# Tuning a nanobody against a bacterial DUF721 domain-containing protein

The target, a bacterial DUF721 domain-containing protein: MKLNQQLNLKEVLLAALKSKLNSSDYCALLLYEKWESICGKEISEKTKPKSLYKNVLTVSVENPVLIFELGFIKNEFITKINEFFSSEINGLHLDKTIKIKNIRFVNK

The starting nanobody, numbered sequentially like the target: QVQLQESGGGLVQAGGSLRLSCKASGIISRILLMTWYRQAPGKERELVALIASDGRSRTVDSVKGRFTISRDNVQNTVYLEMNNLKPEDTAVYYCNALDRKNNRRYWGQGTQVTVSS

Predicted complex (target, then binder):
């Protein structure tokens, strides 16, 4: 007997894509979709995740002062992102596990 | 949710010293980063020094060796010790707090520092 659930359309599309993408690309899609919820509105308005390659996330940042501040507290964001990945894997029964090792903040 | 109150500004002669204070209240367990900025007349606001909740700190090159940032976790207060003050240090000094969870910024009202030659 199948359990019928109402699912968010985006969650269904993401789940359907997990078997078709490598784990890095799938995790990047999750990050892009949920960037504001991870970083909050003020940071997400001035930043954009650009790529996730070999466990390094590249984030473009609007201005040098924000680059300086984010770089100083980089490990806090690494922790937030990796907690997000853990939560999404458990909640959506994903078979992909990935952690970022570092973030590269670059000027727009 | 976080309120910041700066104090310790004033008028001082060149070569003198001041200690600025930024007292935090409200939901302070969420503060990730405390930063001092300054803004001179006709100039843009510039970063001066920052200190993270884990105690790591940094000052910008223009004030390195003259300014020291520190914190008192009992008083929930961040200090900016300013030594060998120069006329170019004249500015309104602002304290800023970055919320760990939502990354919202909270600003103090500012405190005037005036260094006479």
């Amino acid at each position: 007997m199948k359990l019928n659930q109402q699912l968010n359309l985006k969650e269904v599309l993401l789940a359907a894509l997990k078997s078709k993408l490598n784990s890095s690309d799938y995790c990047a899609l999750l990050l892009y979709e949920k960037w504001e919820s991870i970083c909050g509105k003020e940071i997400s308005e001035k930043t954009k995740p650009k790529s996730l390659y070999k466990n390094v996330l590249t984030v473009s940042v609007e201005n040098p002062v924000l680059i300086f501040e984010l770089g100083f507290i980089k490990n806090e964001f690494i922790t937030k992102i990796n907690e997000f990945f853990s939560s999404e894997i458990n909640g959506l029964h994903l078979d992909k596990t990935i952690k970022i090792k570092n973030i590269r903040f670059v000027n727009k | 949710q976080v309120q910041l109150q700066e104090s310790g500004g004033g008028l001082v002669q060149a070569g003198g010293s001041l200690r600025l204070s930024c007292k935090a209240s409200g939901i302070i367990s969420r503060i990730l980063l405390m930063t001092w900025y300054r803004q001179a007349p006709g100039k843009e606001r510039e970063l001066v020094a920052l200190i993270a909740s884990d105690g790591r700190s940094r000052t910008v090159d223009s004030v390195k060796g003259r300014f020291t940032i520190s914190r008192d976790n009992v008083q929930n207060t961040v200090y900016l010790e300013m030594n060998n003050l120069k006329p170019e240090d004249t500015a309104v000094y602002y304290c800023n707090a970055l919320d760990r969870k939502n990354n919202r910024r909270y600003w103090g009202q500012g405190t005037q520092v005036t260094v006479s030659s």

Every structure here, and every gain, loss or tie in binding, is computed rather than measured.

## Thr35 to Tyr and Asn102 to Leu

The binder's Thr35 (CDR1) grazes target Glu69, while Asn102 (CDR3) brushes target Cys39, Gly40 and Lys41. Is binding lower or higher after both mutations?

Prediction: Lower. No reliable pose emerges, and either mutation could be responsible.

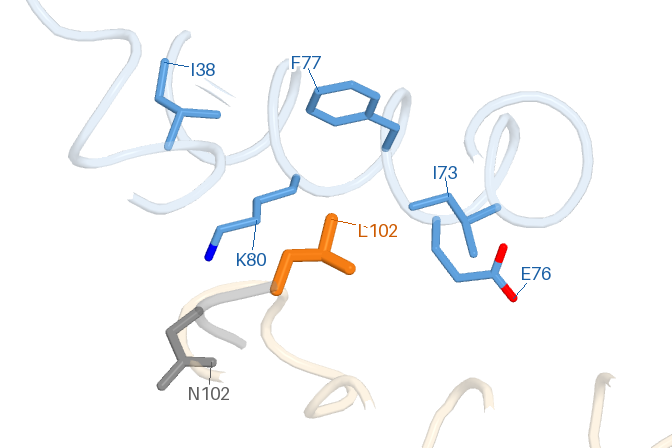
Asn102 to Leu near target Glu76, Phe77 and Lys80, with the old side chain gray, the new one orange and target residues blue. In every panel, a dashed line is a polar contact in that particular model; the text counts only contacts that most of the models share.

## Leu50 to Trp and Asn102 to Asp

Leu50 (CDR2) rests against target Phe68, Glu69 and Phe72; Asn102 is peripheral. Is this variant the better binder?

Prediction: No, far worse. Its placement is uncertain. Tryptophan may overcrowd a snug site, though the aspartate could also contribute.

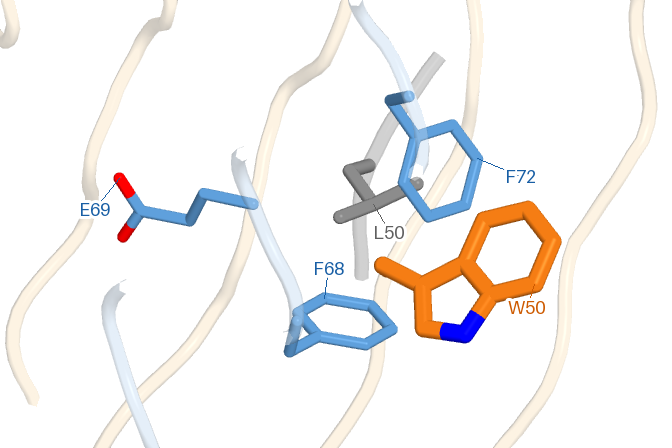
Leu50 to Trp beside target Phe68, Glu69 and Phe72.

## Arg56 to Ile

Arg56 (CDR2) lies against target Phe72 and hydrogen-bonds to its backbone. Would I regret ordering isoleucine here?

Prediction: Probably; binding gets much worse. There is no trustworthy pose, but isoleucine's side chain cannot donate that hydrogen bond, a plausible cause.

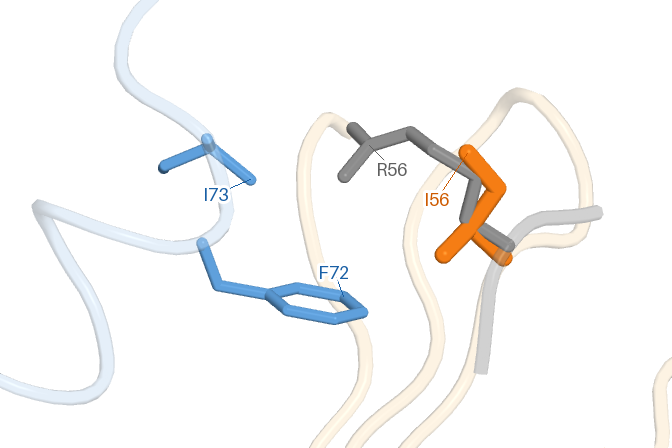
Arg56 to Ile near target Phe72 and Ile73.

## Leu33 to Phe

Leu33 (CDR1) nestles against target Glu69, Phe72 and Ile73. Does phenylalanine lower or raise binding?

Prediction: It falls sharply, leaving no dependable pose. Both residues are hydrophobic, so the ring's size or shape is the likely problem.

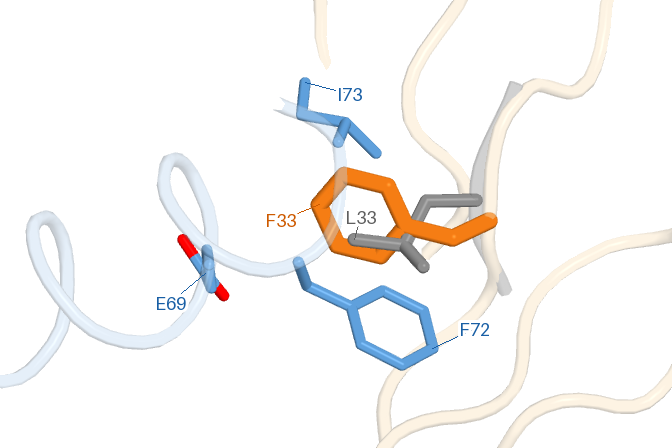
Leu33 to Phe beside target Glu69, Phe72 and Ile73.

## Leu32 to Glu and Asn102 to His

Leu32 (CDR1) contacts target Ile73 and Glu76, while Asn102 skims the edge. Does this pair make a better binder?

Prediction: No, a worse one, with an unresolved pose. A new acid may repel target Glu76, but the histidine's effect cannot be separated out.

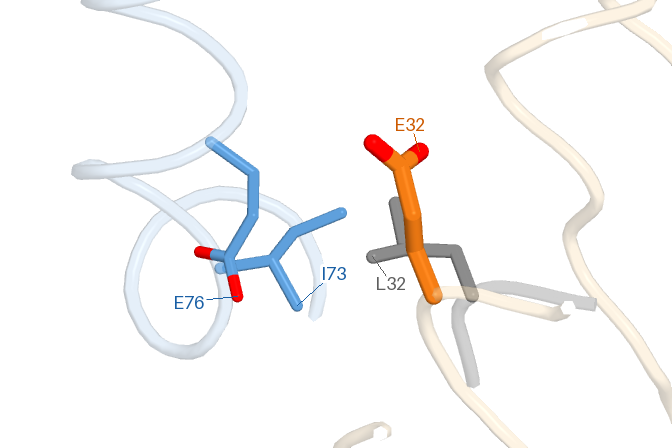
Leu32 to Glu near target Ile73 and Glu76.

## Arg56 to Tyr and Arg105 to His

Arg56 holds target Phe72. Arg105 (CDR3) forms a salt bridge with target Glu69 and a backbone hydrogen bond to target Glu42. Is this an order I'd regret?

Prediction: Probably; binding drops steeply. No convincing pose remains. Losing two long, positive side chains may hurt against a surface bearing glutamates.

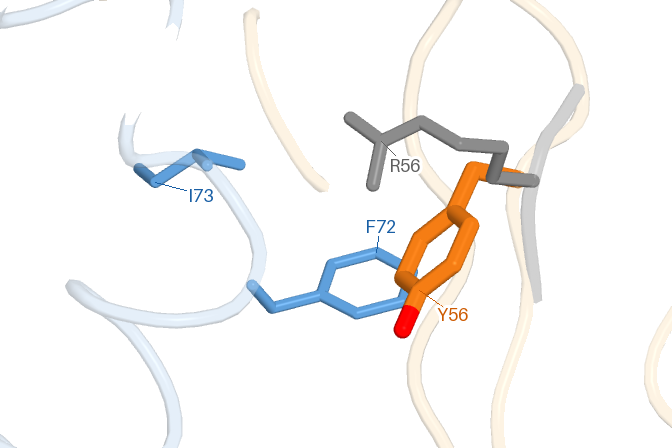
Arg56 to Tyr, laid onto the earlier design's pose, near target Phe72 and Ile73.

## Asn102 to Thr and Asn103 to Leu

Next to the peripheral Asn102, Asn103 (CDR3) touches target Ile43 and Phe77 and hydrogen-bonds to target Lys80 and the Cys39 backbone. Does binding go down or up?

Prediction: Up, making this the best design so far. Thr102 stays marginal, while Leu103 sits against target Cys39, Phe77 and Lys80. The binder's backbone hydrogen bond to Lys80 shifts from Arg100 to Lys101. Hydrophobic burial may outweigh asparagine's lost bonds, though neither mutation is tested alone.

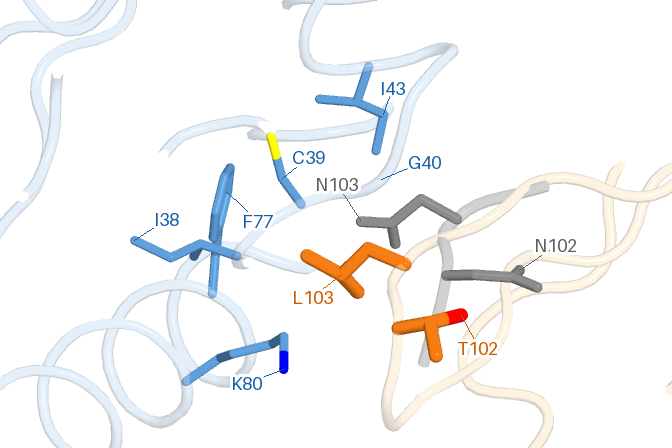
Asn102 to Thr and Asn103 to Leu near target Cys39, Phe77 and Lys80.

## Arg104 to Glu

Arg104 (CDR3) only grazes target Gly40. Is the charge-reversed variant the better binder?

Prediction: Yes, and it becomes the best design so far. Glu104 settles against target Gly40 and hydrogen-bonds to the Lys41 backbone. An acid may suit this lysine-bearing loop.

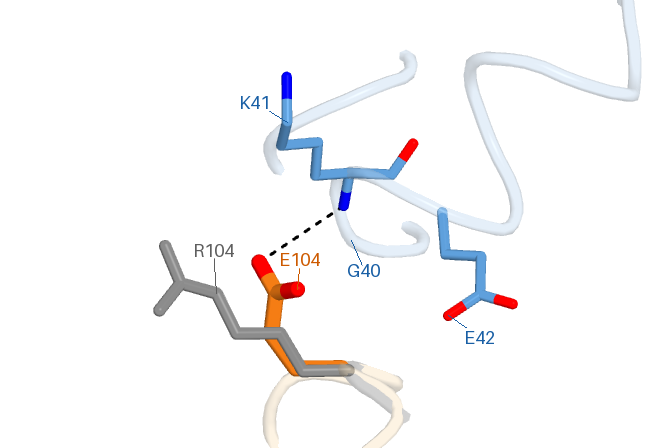
Arg104 to Glu beside target Gly40, Lys41 and Glu42.

## Leu32 to Val

Leu32 spans target Ile73 and Glu76. Would I regret ordering the shorter valine?

Prediction: Probably; binding weakens. Val32 keeps only Glu76, and the binder's Arg56 loses a salt bridge to that same target residue. Leucine's reach may matter, despite new contacts from the binder's Thr35 and Leu98.

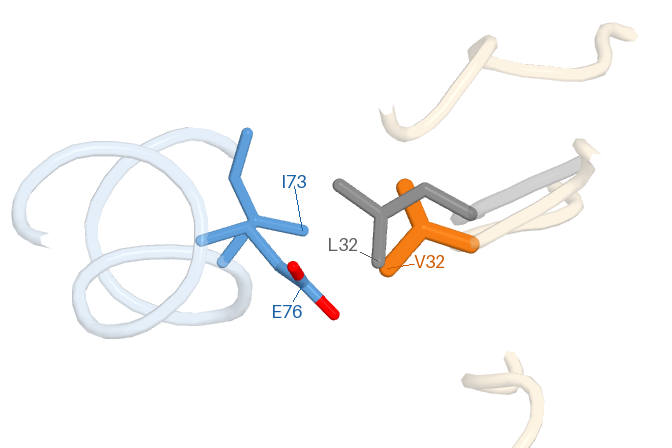
Leu32 to Val near target Ile73 and Glu76.

## Leu103 to Trp

Leu103 leans on target Cys39, Phe77 and Lys80. Is binding lower or higher with tryptophan?

Prediction: Higher, giving a new best design so far. Trp103 keeps those partners and adds target Ile43, Ile73 and Glu76. Its broad ring probably fills this largely hydrophobic pocket better, enough to offset Leu32 leaving target Ile73 and Arg105 losing a salt bridge to target Glu42.

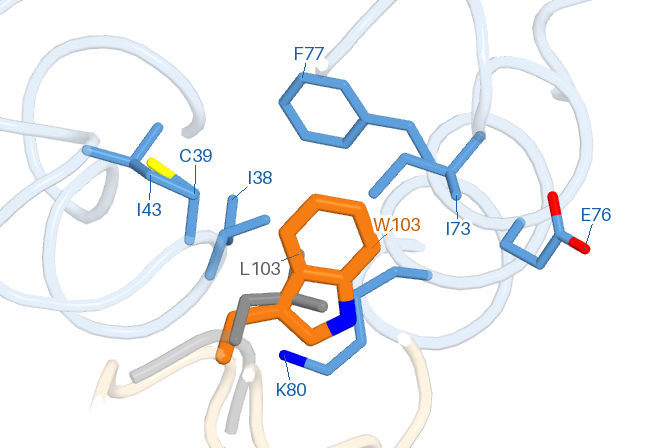
Leu103 to Trp among target Cys39, Ile43, Ile73, Glu76, Phe77 and Lys80.

## Leu98 to Phe

Leu98 (CDR3) lightly brushes target Ile43 and Ile73. Does phenylalanine make a better binder?

Prediction: No, a worse one. Phe98 presses against Ile43, and some contacts return elsewhere, but the binder's Arg58 leaves target Phe72 and its Trp107 loses a hydrogen bond to target Glu42. The added bulk may shift the fit.

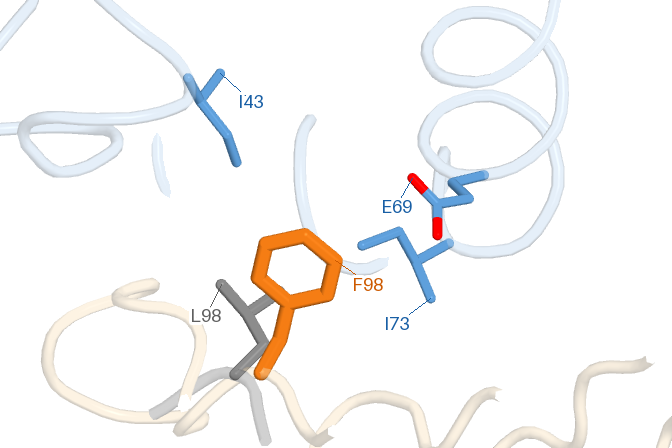
Leu98 to Phe near target Ile43, Glu69 and Ile73.

## Glu104 to Arg

Glu104 touches target Gly40 and bonds to the Lys41 backbone. Would I regret restoring arginine?

Prediction: Not really; binding is about unchanged, and Glu104 stays. Arg104 makes no lasting contact, so the contacts don't explain the tie. Glutamate's earlier advantage may be less important with Trp103 present.

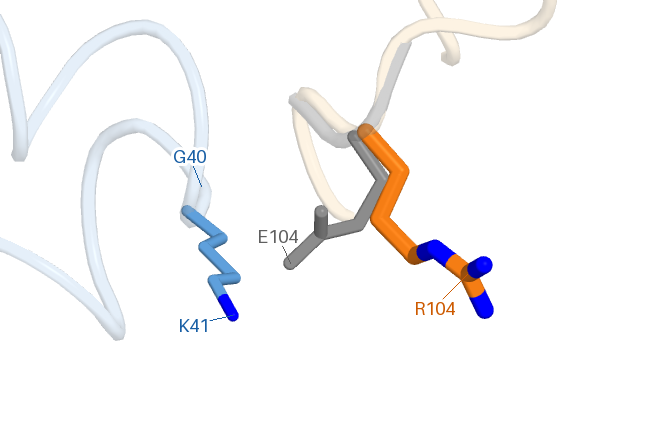
Glu104 to Arg near target Gly40 and Lys41.

## Lys101 to Gln

Lys101 (CDR3) hydrogen-bonds through its backbone to target Lys80. Does glutamine lower or raise binding?

Prediction: Neither; it is essentially the same, and Lys101 is kept. Gln101 makes the same bond, which presumably depends little on the side chain.

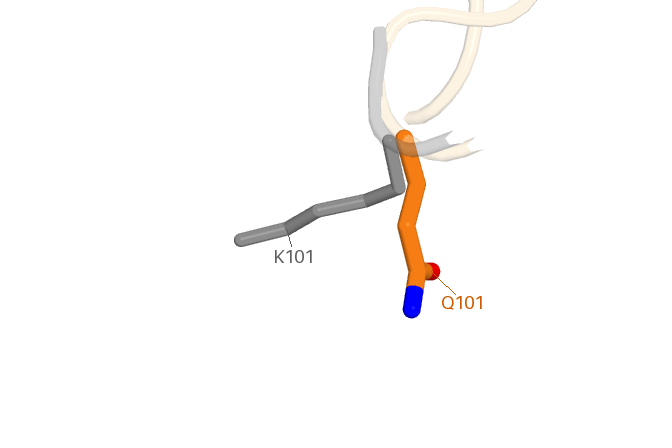
Lys101 to Gln, with no target residue close enough to draw.

## Ser57 to Asn and Trp103 to Arg

Ser57 (CDR2) skims target Phe72, while Trp103 fills the pocket around target Phe77. Is this variant the better binder?

Prediction: No, it is worse. Asn57 remains marginal. Arg103 bonds to the target's Glu76 backbone but gives up target Ile43 and Ile73 and puts positive charge near target Lys80. That makes arginine the likelier culprit, though it is not tested alone.

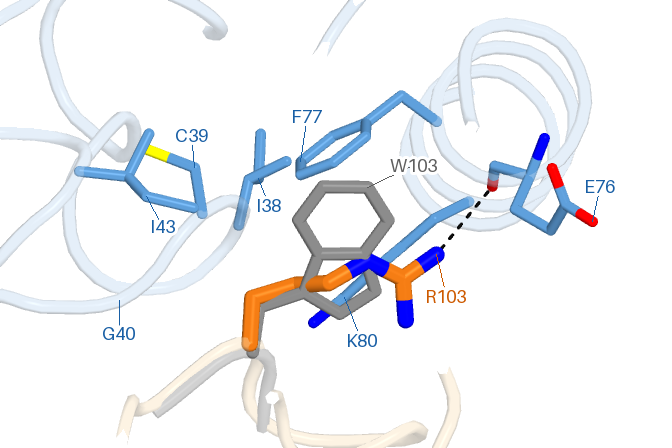
Trp103 to Arg near target Cys39, Glu76, Phe77 and Lys80.

## Thr35 to Tyr

Thr35 makes only glancing contact with target Glu69. Would I regret ordering tyrosine on its own?

Prediction: Probably; binding gets much worse. Tyr35 lies against Glu69 and hydrogen-bonds to it, while the binder's Trp107 loses its bond to target Glu42. The contacts hardly explain so large a drop; crowding is one possibility.

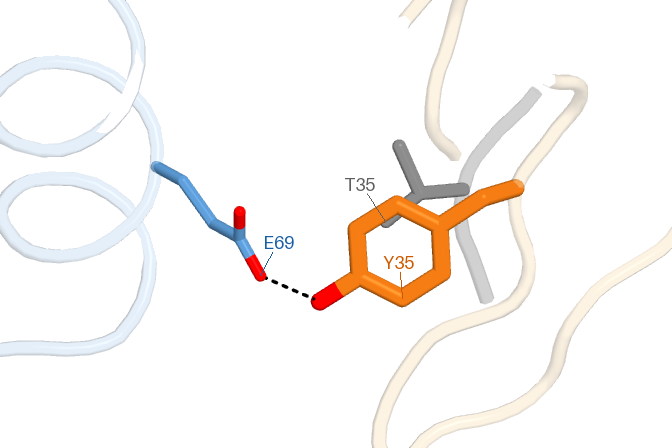
Thr35 to Tyr beside target Glu69.

## Arg58 to Phe and Leu98 to Phe

Arg58 (CDR2) lies across target Phe68 and Phe72; Leu98 brushes target Ile43 and Ile73. Is binding lower or higher with both replaced?

Prediction: Much lower. Phe58 keeps both aromatic partners, Phe98 meets Ile43, and Trp107 again loses target Glu42. Phe98 alone hurt less, suggesting that Phe58 adds a cost, perhaps by removing a positive charge.

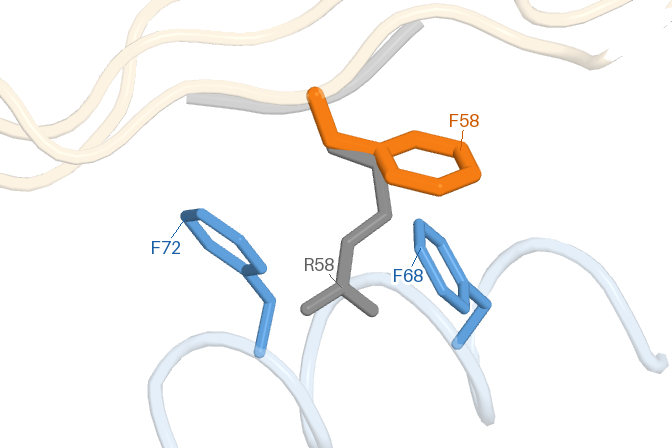
Arg58 to Phe beside target Phe68 and Phe72.

## Glu104 to Asp and Arg105 to Trp

Glu104 holds the target's Gly40–Lys41 loop. Arg105 rests on target Glu42 and Ile43 and forms a salt bridge with target Glu69. Does this pair bind better?

Prediction: No, worse. The shorter Asp104 only skims the loop, and Trp105 keeps the packing without the salt bridge. Since position 104 tolerated arginine, the lost bridge is the stronger suspect.

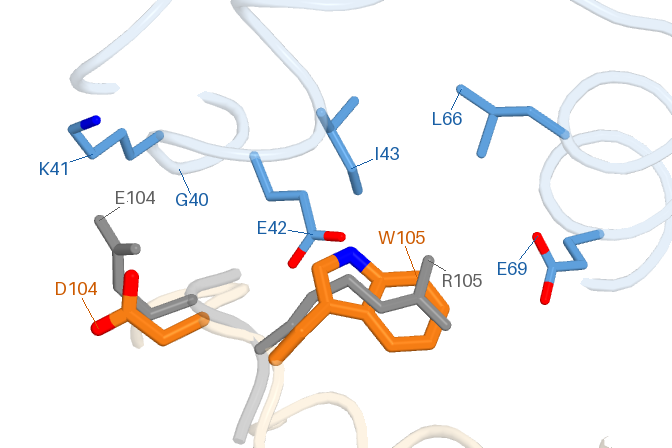
Glu104 to Asp and Arg105 to Trp near target Gly40, Lys41, Glu42, Ile43 and Glu69.

## Trp103 to Gln

Trp103 reaches from target Cys39 and Ile43 across to Ile73, Glu76, Phe77 and Lys80. Is glutamine an order I'd regret?

Prediction: Probably; binding falls sharply. Gln103 retains Cys39 and Ile43 and hydrogen-bonds to Lys80, but loses the rest. The binder's Glu104 and Trp107 also lose their hydrogen bonds, suggesting that the large ring steadies neighboring contacts.

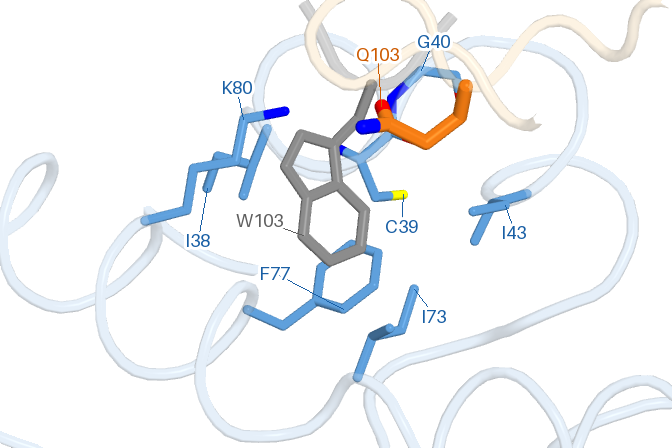
Trp103 to Gln near target Cys39, Ile43, Ile73, Phe77 and Lys80.

## The final design

The best design overall carries Asn102 to Thr, Asn103 to Trp (by way of leucine) and Arg104 to Glu. It is predicted to bind far better than the start, with a confidently modelled interface.

Its sequence: QVQLQESGGGLVQAGGSLRLSCKASGIISRILLMTWYRQAPGKERELVALIASDGRSRTVDSVKGRFTISRDNVQNTVYLEMNNLKPEDTAVYYCNALDRKTWERYWGQGTQVTVSS

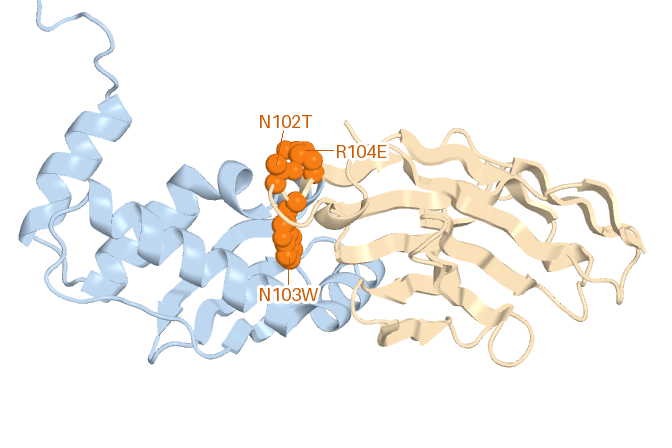
The final complex, with the target pale blue, the binder pale orange and side chains that differ from the start as orange spheres.

## What this target wants

The predictions favor a large hydrophobic side chain at binder position 103, filling the pocket formed by target Cys39, Ile43, Ile73, Glu76, Phe77 and Lys80. Tryptophan beats leucine there, and glutamine does far worse.

Along the target helix from Phe68 to Glu76, they favor keeping leucines at binder positions 32, 33 and 50 and arginines at 56, 58 and 105, although the evidence for 50, 58 and 105 comes from paired mutations. Arg56 and Arg105 form modelled salt bridges with target Glu76 and Glu69, supported by framework hydrogen bonds from Tyr37 to target Glu69 and from Trp107 to target Glu42. Binder positions 101 and 104 look more forgiving.

The predictions argue against aromatic bulk at binder positions 33, 35 and 98, a shorter residue at 32, and probably positive charge at 103 beside target Lys80.